# Mutating a minibinder against a Clostridium gasigenes Rpn family protein

The target is an Rpn family recombination-promoting nuclease/putative transposase from Clostridium gasigenes.

Target sequence: MNNIHDKGYKDLYSNEEVIFFVLLEFQSTVDYSMPIRLFFYISEILRREVDPEIIKAKNKNIKIPAVVPIVLYNGKKPWDAEVTFRKIVSKEEIFGNGLFDFTYDIIDINNNYSKEILLADKGEVVKVVANNSNMIKEMEEKAEIRGEIRGEIRGKAESLIRLLTKKFSVVPKKYEDNIKKLSEETIDQITIDIFDINSLSELDKYIE

Starting binder sequence: SPRSLPAVLEVRMRWVEDEDGEVPEIELEQKPPSLLAGIPPDDEPIELDPEQMEFIRQLLVVRFR

In silico complex, binder last:
Amino acid sequence: MNNIHDKGYKDLYSNEEVIFFVLLEFQSTVDYSMPIRLFFYISEILRREVDPEIIKAKNKNIKIPAVVPIVLYNGKKPWDAEVTFRKIVSKEEIFGNGLFDFTYDIIDINNNYSKEILLADKGEVVKVVANNSNMIKEMEEKAEIRGEIRGEIRGKAESLIRLLTKKFSVVPKKYEDNIKKLSEETIDQITIDIFDINSLSELDKYIE
Amino acid sequence: SPRSLPAVLEVRMRWVEDEDGEVPEIELEQKPPSLLAGIPPDDEPIELDPEQMEFIRQLLVVRFR
């Protein structure tokens, strides 16, 4: 019973709405670079959603919306990547309290929903996951297909680098790194065109 | 190689009282995938269907309870 006489009772008459963002990352394999990837995305969300006029106002009471990073992981191996940004910073211990840091939530669907990051009751998380089993199975299938596609693209890039090395004797690291960033379609096209490519500089048109 | 872009959800949350104490009431809206376009790594967008959105809403209710 919520009434005017219950002063100790928690009252929700302050019904302010909180608006914030969730950054939701889906993973089927462990990504050890996850903290830096999330930082780039968090930064862009804030850049796009924080009105520059708020910054220009120089208000001492400035507030920005929260960005809560959550990783949903359905791979079979336990998620053993670092969940705290400073843990992937080289020699982080020498920088003390001034080092930028954040922690993300990891939901490791197949490996007991790692508890160190979740603030919620684990029993409730298990219940939510169980109630959505069909959808989680679909996410798992999508992640497997995505992982297979990524592995195929990487294999094609590596094969192309070997072909170019055979043809030109040496492939500078700059070109190797650029080839690894190309789309599957572009990698395939360079491979098809290999006998018509007479110098490594001719790759520049595919990279642009 | 391309990676999938994460989903960005705008969350509108209010605290309401029920039999078991304060619980969050949550509404979700997915921000356009173009919000993250052009930043490295540049990945393909993901669109969430209503069933996936409801799952995420339930997770957030538990997360903030």
């Amino acid at each position: 019973m919520n009434n005017i006489h219950d002063k100790g009772y928690k009252d929700l008459y302050s019904n302010e709405e909180v608006i914030f963002f969730v950054l939701l990352e889906f993973q089927s394999t462990v990504d050890y670079s996850m903290p830096i990837r999330l930082f780039f995305y968090i930064s862009e969300i804030l850049r796009r959603e924080v009105d520059p006029e708020i910054i220009k106002a120089k208000n001492k009471n400035i507030k920005i919306p929260a960005v809560v990073p959550i990783v949903l992981y359905n791979g079979k191996k336990p998620w053993d990547a670092e969940v705290t940004f400073r843990k992937i910073v080289s020699k982080e211990e020498i920088f003390g309290n001034g080092l930028f840091d954040f922690t993300y939530d990891i939901i490791d669907i197949n490996n007991n929903y790692s508890k160190e990051i979740l603030l919620a009751d684990k029993g409730e998380v298990v219940k939510v996951v169980a109630n959505n089993s069909n959808m989680i199975k679909e996410m798992e299938e999508k992640a497997e297909i995505r992982g297979e596609i990524r592995g195929e693209i990487r294999g094609k890039a590596e094969s192309l680098i070997r072909l170019l090395t055979k043809k030109f004797s040496v492939v500078p690291k700059k070109y190797e790194d650029n080839i690894k960033k190309l789309s599957e379609e572009t990698i395939d096209q360079i491979t098809i065109d290999i006998f018509d490519i007479n110098s490594l500089s001719e790759l520049d048109k595919y990279i642009e | 190689s391309p990676r999938s872009l994460p989903a960005v959800l705008e969350v509108r949350m209010r605290w309401v009282e029920d039999e078991d104490g304060e619980v969050p009431e949550i509404e979700l809206e997915q921000k356009p995938p173009s919000l993250l376009a052009g930043i490295p790594p540049d990945d393909e967008p993901i669109e969430l269907d209503p069933e996936q959105m409801e799952f995420i809403r339930q997770l957030l209710v538990v997360r903030f309870r």

All structures and binding effects here are predicted rather than measured, and could be mistaken.

## Arginine 63 to leucine

The first design changes binder arginine 63 to leucine, and the predicted verdict is neutral for binding. In the binder's helix, Arg63 forms a salt bridge with target Asp105 and rests against Leu119. Leucine instead touches target Ile117, a hydrophobic contact that may offset the lost charge pair. The starting binder remains the template for further mutations.

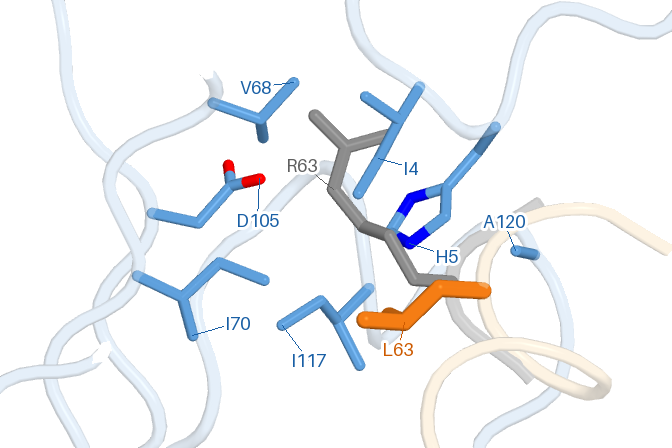
Arginine 63 to leucine, with the old side chain in gray, the new one in orange and target residues, including Asp105 and Ile117, in blue. Here and below, any dashes link polar atoms that lie close in one sampled model; some don't hold up in repeat predictions, and the text doesn't count them.

## Glutamate 10 to arginine

With binder glutamate 10 changed to arginine, predicted recognition of the target is intact. Both side chains lie across target Ile19 and Phe21 from the binder's first strand. Tolerance of the reversed charge suggests that their hydrocarbon stems do the work. The template stays.

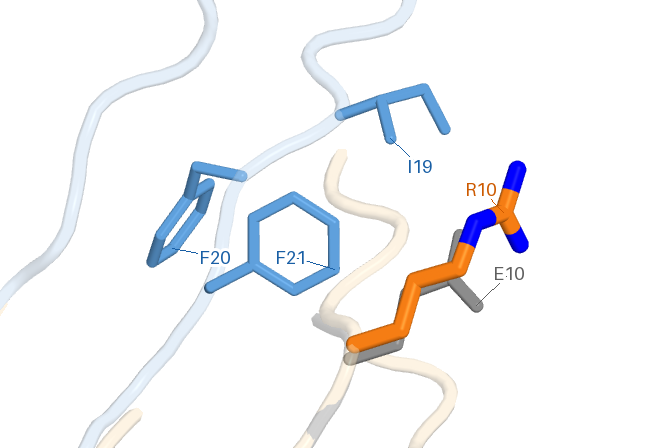
Glutamate 10 to arginine, with target Ile19, Phe20 and Phe21.

## Arginine 12 to proline

When binder arginine 12 becomes proline, the modelled hold on the target is essentially unchanged. Arg12, in the same strand, touches target Ile19 and forms a salt bridge with Glu17. Proline merely rests against Glu17, so the charge pair appears dispensable. The mutation is not kept.

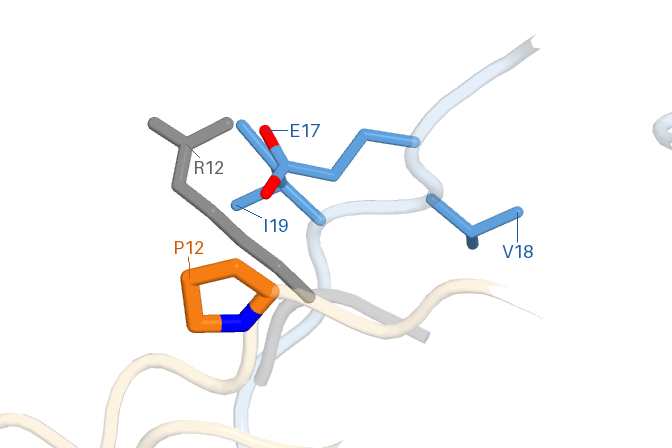
Arginine 12 to proline, with target Glu17, Val18 and Ile19.

## Arginine 14 to lysine

Changing binder arginine 14 to lysine is expected to leave the interface neither stronger nor weaker. Arginine leans on target Glu17, while lysine only grazes Glu16 and Glu17. Both put a positive charge near this acidic loop, and the closer contact seems to add little. Arg14 stays.

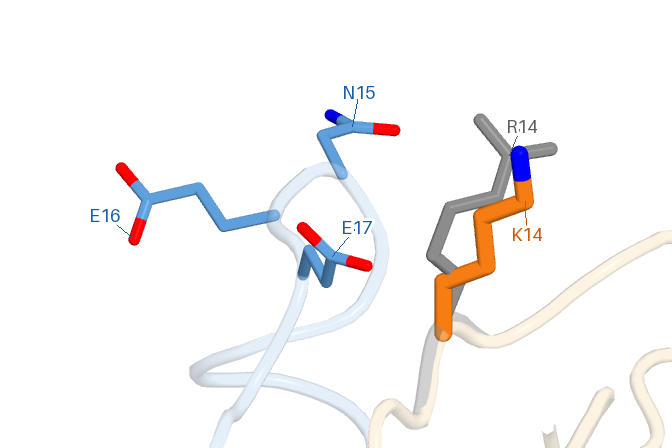
Arginine 14 to lysine, with target Asn15, Glu16 and Glu17.

## Tryptophan 15 to tyrosine

Mutating binder tryptophan 15 to tyrosine is likely an improvement. This strand position explains little by itself: tryptophan has no lasting contact, and tyrosine just brushes target Asn15.

Farther away, binder Ser4 gains a hydrogen bond to target Arg37, and binder Leu5 settles against target Phe26 and Ala143, although a few other contacts lapse. The smaller ring may let the strand sit differently. This design becomes the template.

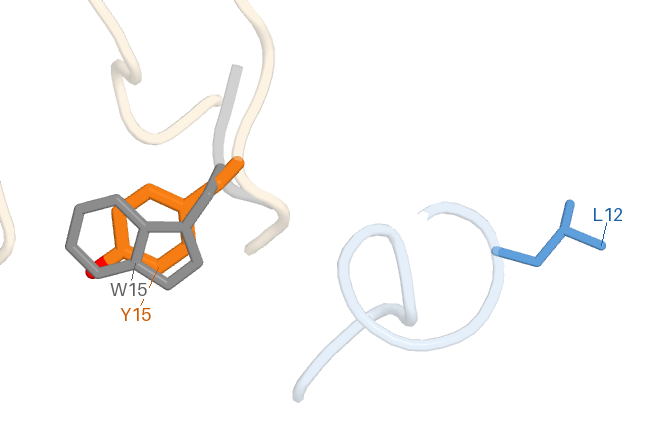
Tryptophan 15 to tyrosine, with target Leu12.

## Glutamate 47 to aspartate

For binder glutamate 47 to aspartate, the computed consequence for complex formation is a loss. Neither loop residue keeps in touch with the target. Elsewhere, binder Asp43 loses its salt bridge to target Arg37 and binder Leu5 leaves target Phe26, while binder Arg65 pairs with target Glu124. The shorter side chain may reshape the loop, but the cause is uncertain. Glu47 is retained.

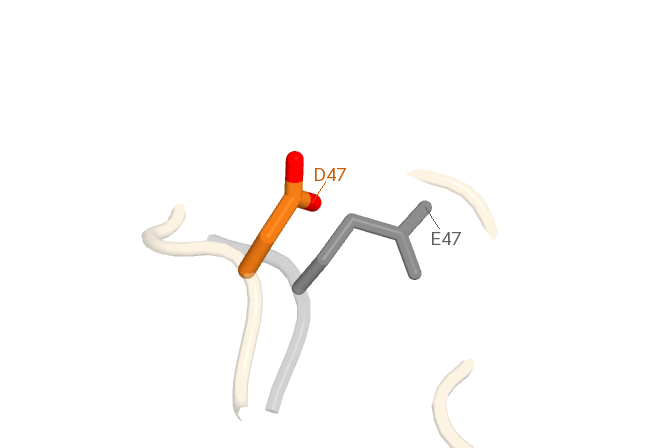
Glutamate 47 to aspartate, with no target residue near enough to be drawn.

## Methionine 13 to glutamine

This design changes binder methionine 13 to glutamine, and the predicted verdict is destabilizing for binding. Both residues hydrogen-bond through the backbone to target Val18 and lie against Phe20. A polar amide probably suits that aromatic surface less well than methionine's nonpolar side chain. The contacts that binder Ser4 and Leu5 gained with Tyr15 also disappear. The template keeps Met13.

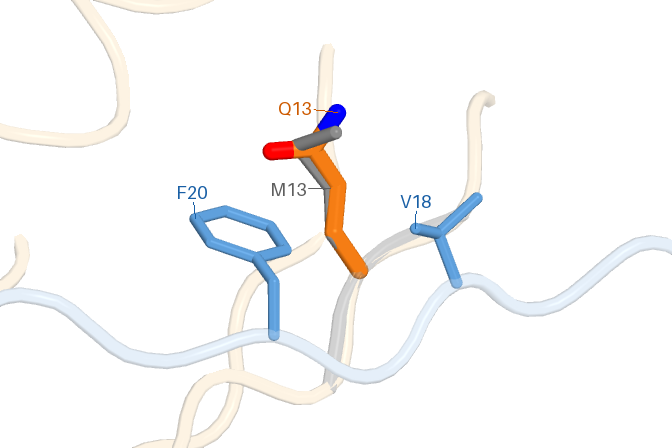
Methionine 13 to glutamine, with target Val18 and Phe20.

## Proline 6 to isoleucine

With binder proline 6 changed to isoleucine, predicted recognition of the target is far better. In the template, Pro6 touches target Tyr41, whereas isoleucine reaches both Tyr41 and Glu25. Binder Ala7 now nestles against target Leu24, and binder Asp43 gains a backbone hydrogen bond to Tyr41, though some contacts elsewhere are lost.

Proline lacks a backbone NH and fits poorly into regular strands, while the branched side chain of isoleucine favors them. The mutation plausibly steadies the binder's strand as well as covering more surface. This design, carrying Ile6 and Tyr15, is the new template.

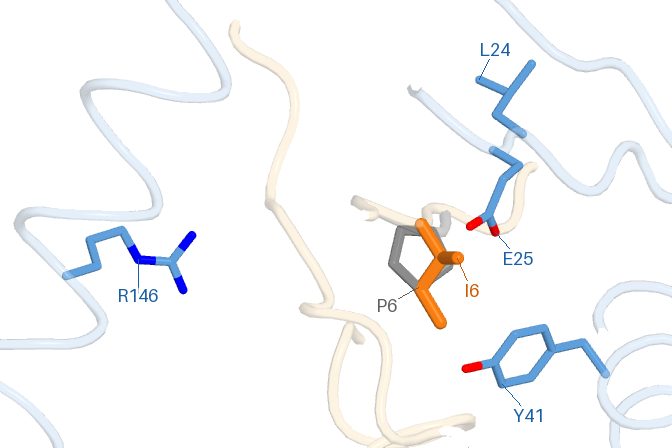
Proline 6 to isoleucine, with target Leu24, Glu25 and Tyr41.

## Phenylalanine 55 to tyrosine

When binder phenylalanine 55 becomes tyrosine, the modelled hold on the target stays about the same. Either ring projects from the binder's helix onto target Val128, Asn132 and Met135. Tyrosine adds a hydrogen bond to Asn132, which may only replace one with water. The template is unchanged.

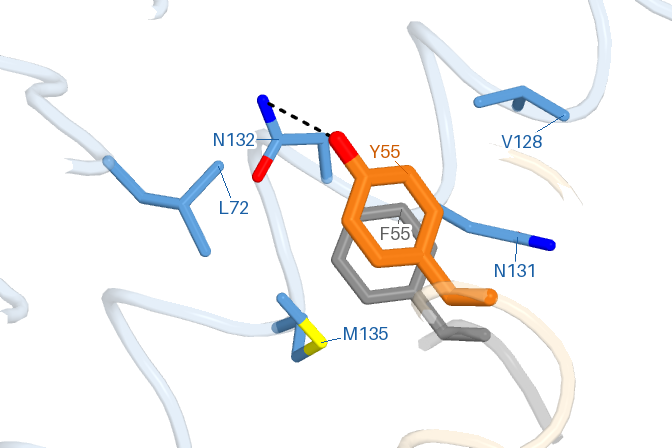
Phenylalanine 55 to tyrosine, with target Val128, Asn132 and Met135.

## Phenylalanine 55 to asparagine

With binder phenylalanine 55 mutated to asparagine, the interface is expected to be about as strong as before. The ring's packing gives way to a backbone hydrogen bond with target Asn132. Neighbors may compensate, since binder Ile56 reaches target Met135, and binder Leu59 reaches target Leu72 and Asn132. Phe55 stays, although a ring seems optional here.

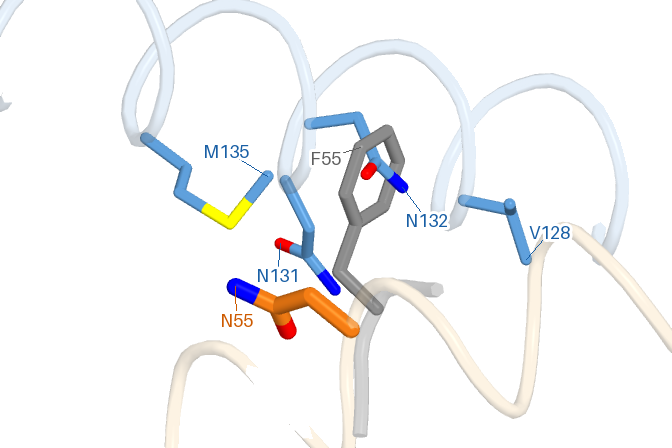
Phenylalanine 55 to asparagine, with target Val128, Asn132 and Met135.

## Proline 41 to aspartate

Mutating binder proline 41 to aspartate is likely a wash. This loop proline rests on target Arg37 and Tyr41. Aspartate forms a salt bridge with the arginine and a hydrogen bond with the tyrosine, but binder Asp43 loses its backbone hydrogen bond to that tyrosine. The changes may cancel, and proline is kept.

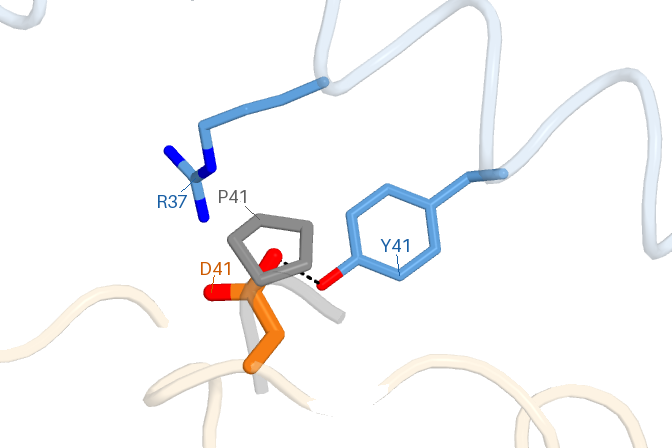
Proline 41 to aspartate, with target Arg37 and Tyr41 and the old binder laid onto the new pose.

## Tyrosine 15 to phenylalanine

Changing binder tyrosine 15 to phenylalanine makes no clear difference to computed complex formation. In the current template, tyrosine skims target Ser14, while phenylalanine has no persistent partner. The earlier advantage over tryptophan therefore probably owes little to the hydroxyl. Tyr15 stays.

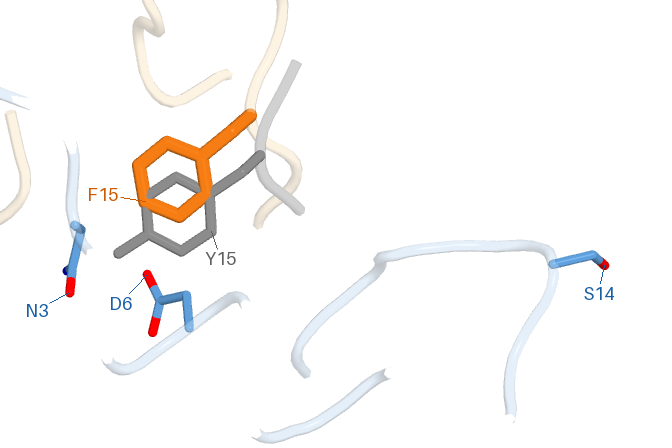
Tyrosine 15 to phenylalanine, with target Asn3, Asp6 and Ser14.

## Glutamine 58 to lysine

This design changes binder glutamine 58 to lysine, with a neutral prediction for binding. Both helix residues lean on target Val128, and the added charge finds no salt-bridge partner. Either stem seems able to supply the contact, so the template stands.

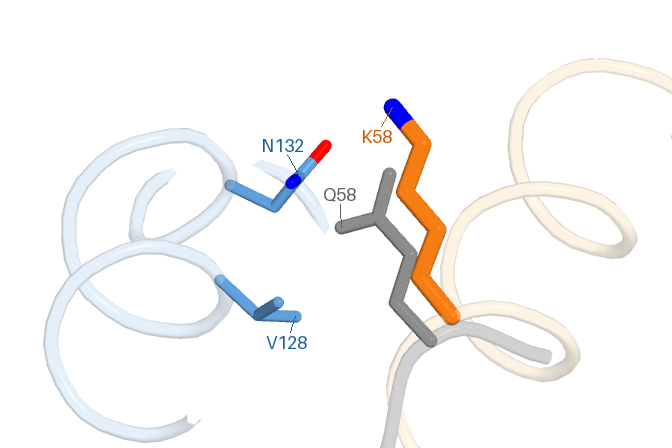
Glutamine 58 to lysine, with target Val128 and Asn132.

## Leucine 36 to glutamate

With binder leucine 36 changed to glutamate, predicted recognition of the target is poorer. From its loop, leucine fits against Tyr41, Glu44 and Ile45 on a target helix. Glutamate makes only glancing contact with target Glu44. Lost hydrophobic packing and repulsion between like charges are both plausible causes. Leu36 is retained.

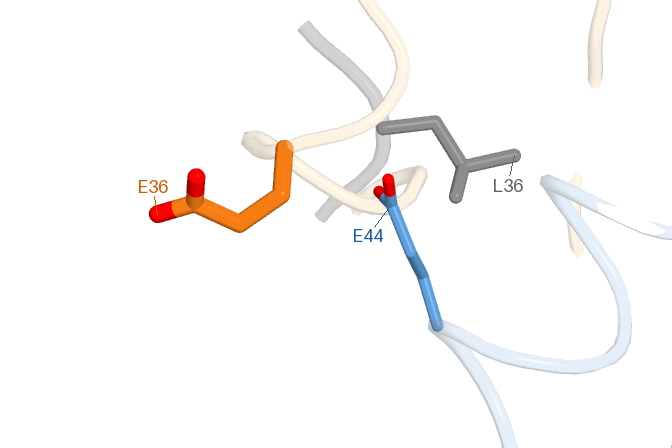
Leucine 36 to glutamate, with target Glu44 and the old binder laid onto the new pose.

## Glutamate 44 to serine

When binder glutamate 44 becomes serine, the modelled hold on the target is much the same. The loop glutamate forms a salt bridge with target Arg150, while the shorter serine makes no regular contact. This charge pair also appears to contribute little. The mutation is not carried forward.

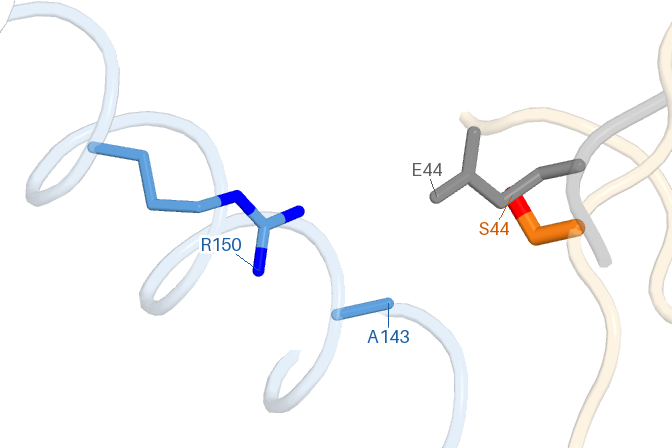
Glutamate 44 to serine, with target Ala143 and Arg150.

## Proline 40 to glutamate

Changing binder proline 40 to glutamate is expected neither to strengthen nor to weaken the interface. Proline lightly touches target Phe40 and Tyr41. Glutamate lies more fully against Tyr41, but the neighboring binder Pro41 loses contact with target Arg37 and Tyr41. The loop seems to trade contacts, and the template stays.

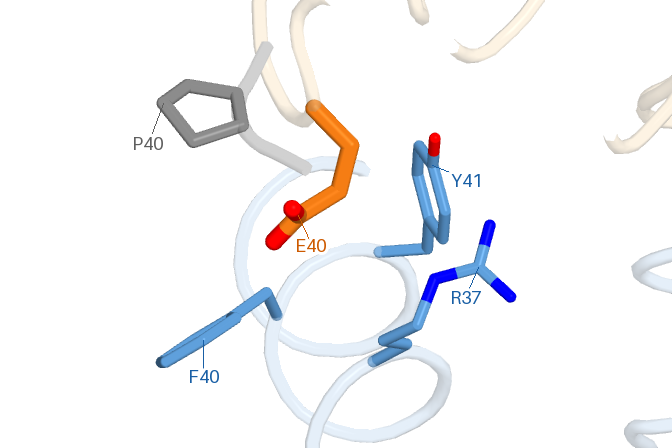
Proline 40 to glutamate, with target Arg37, Phe40 and Tyr41.

## The resulting binder

The best design combines tryptophan 15 to tyrosine with proline 6 to isoleucine. It is predicted to bind far better than the starting binder, with a confidently modelled interface.

Final binder sequence: SPRSLIAVLEVRMRYVEDEDGEVPEIELEQKPPSLLAGIPPDDEPIELDPEQMEFIRQLLVVRFR

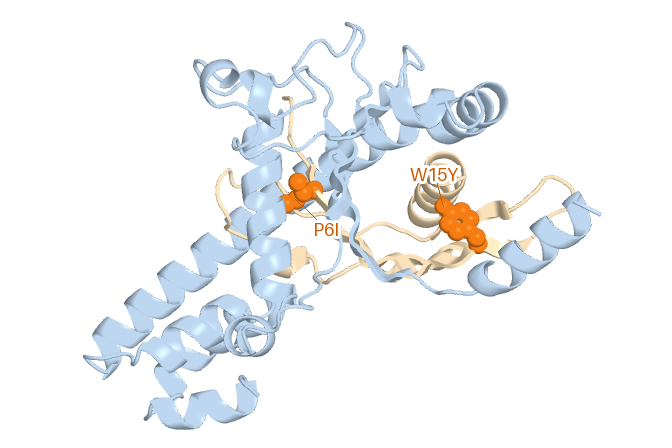
The whole final complex, with the target in pale blue, the binder in pale orange and side chains that differ from the start as orange spheres.

## What this target wants from a binder

The predictions favor a binder strand, from Leu5 to Met13, that pairs its backbone with the target strand from Val18 to Phe26. Binder position 6 does best with strand-forming, hydrophobic isoleucine against target Glu25 and Tyr41. Position 13 prefers nonpolar methionine beside target Phe20, and position 15 prefers tyrosine or phenylalanine to tryptophan.

In the binder's loop, hydrophobic Leu36 is favored against target Tyr41 and Ile45. The binder's helix adds nonpolar contacts from Ile56, Leu59, Leu60 and Phe64, though these positions are untested. Binder positions 10, 12, 14, 40, 41, 44, 55, 58 and 63 tolerate the mutations tried, and adding or removing a salt bridge among them has little computed effect.

The predictions argue against proline at binder position 6, glutamine at 13, glutamate at 36 and, for less clear reasons, aspartate at 47. Overall, they favor a regular paired strand and hydrophobic packing over extra charge pairs.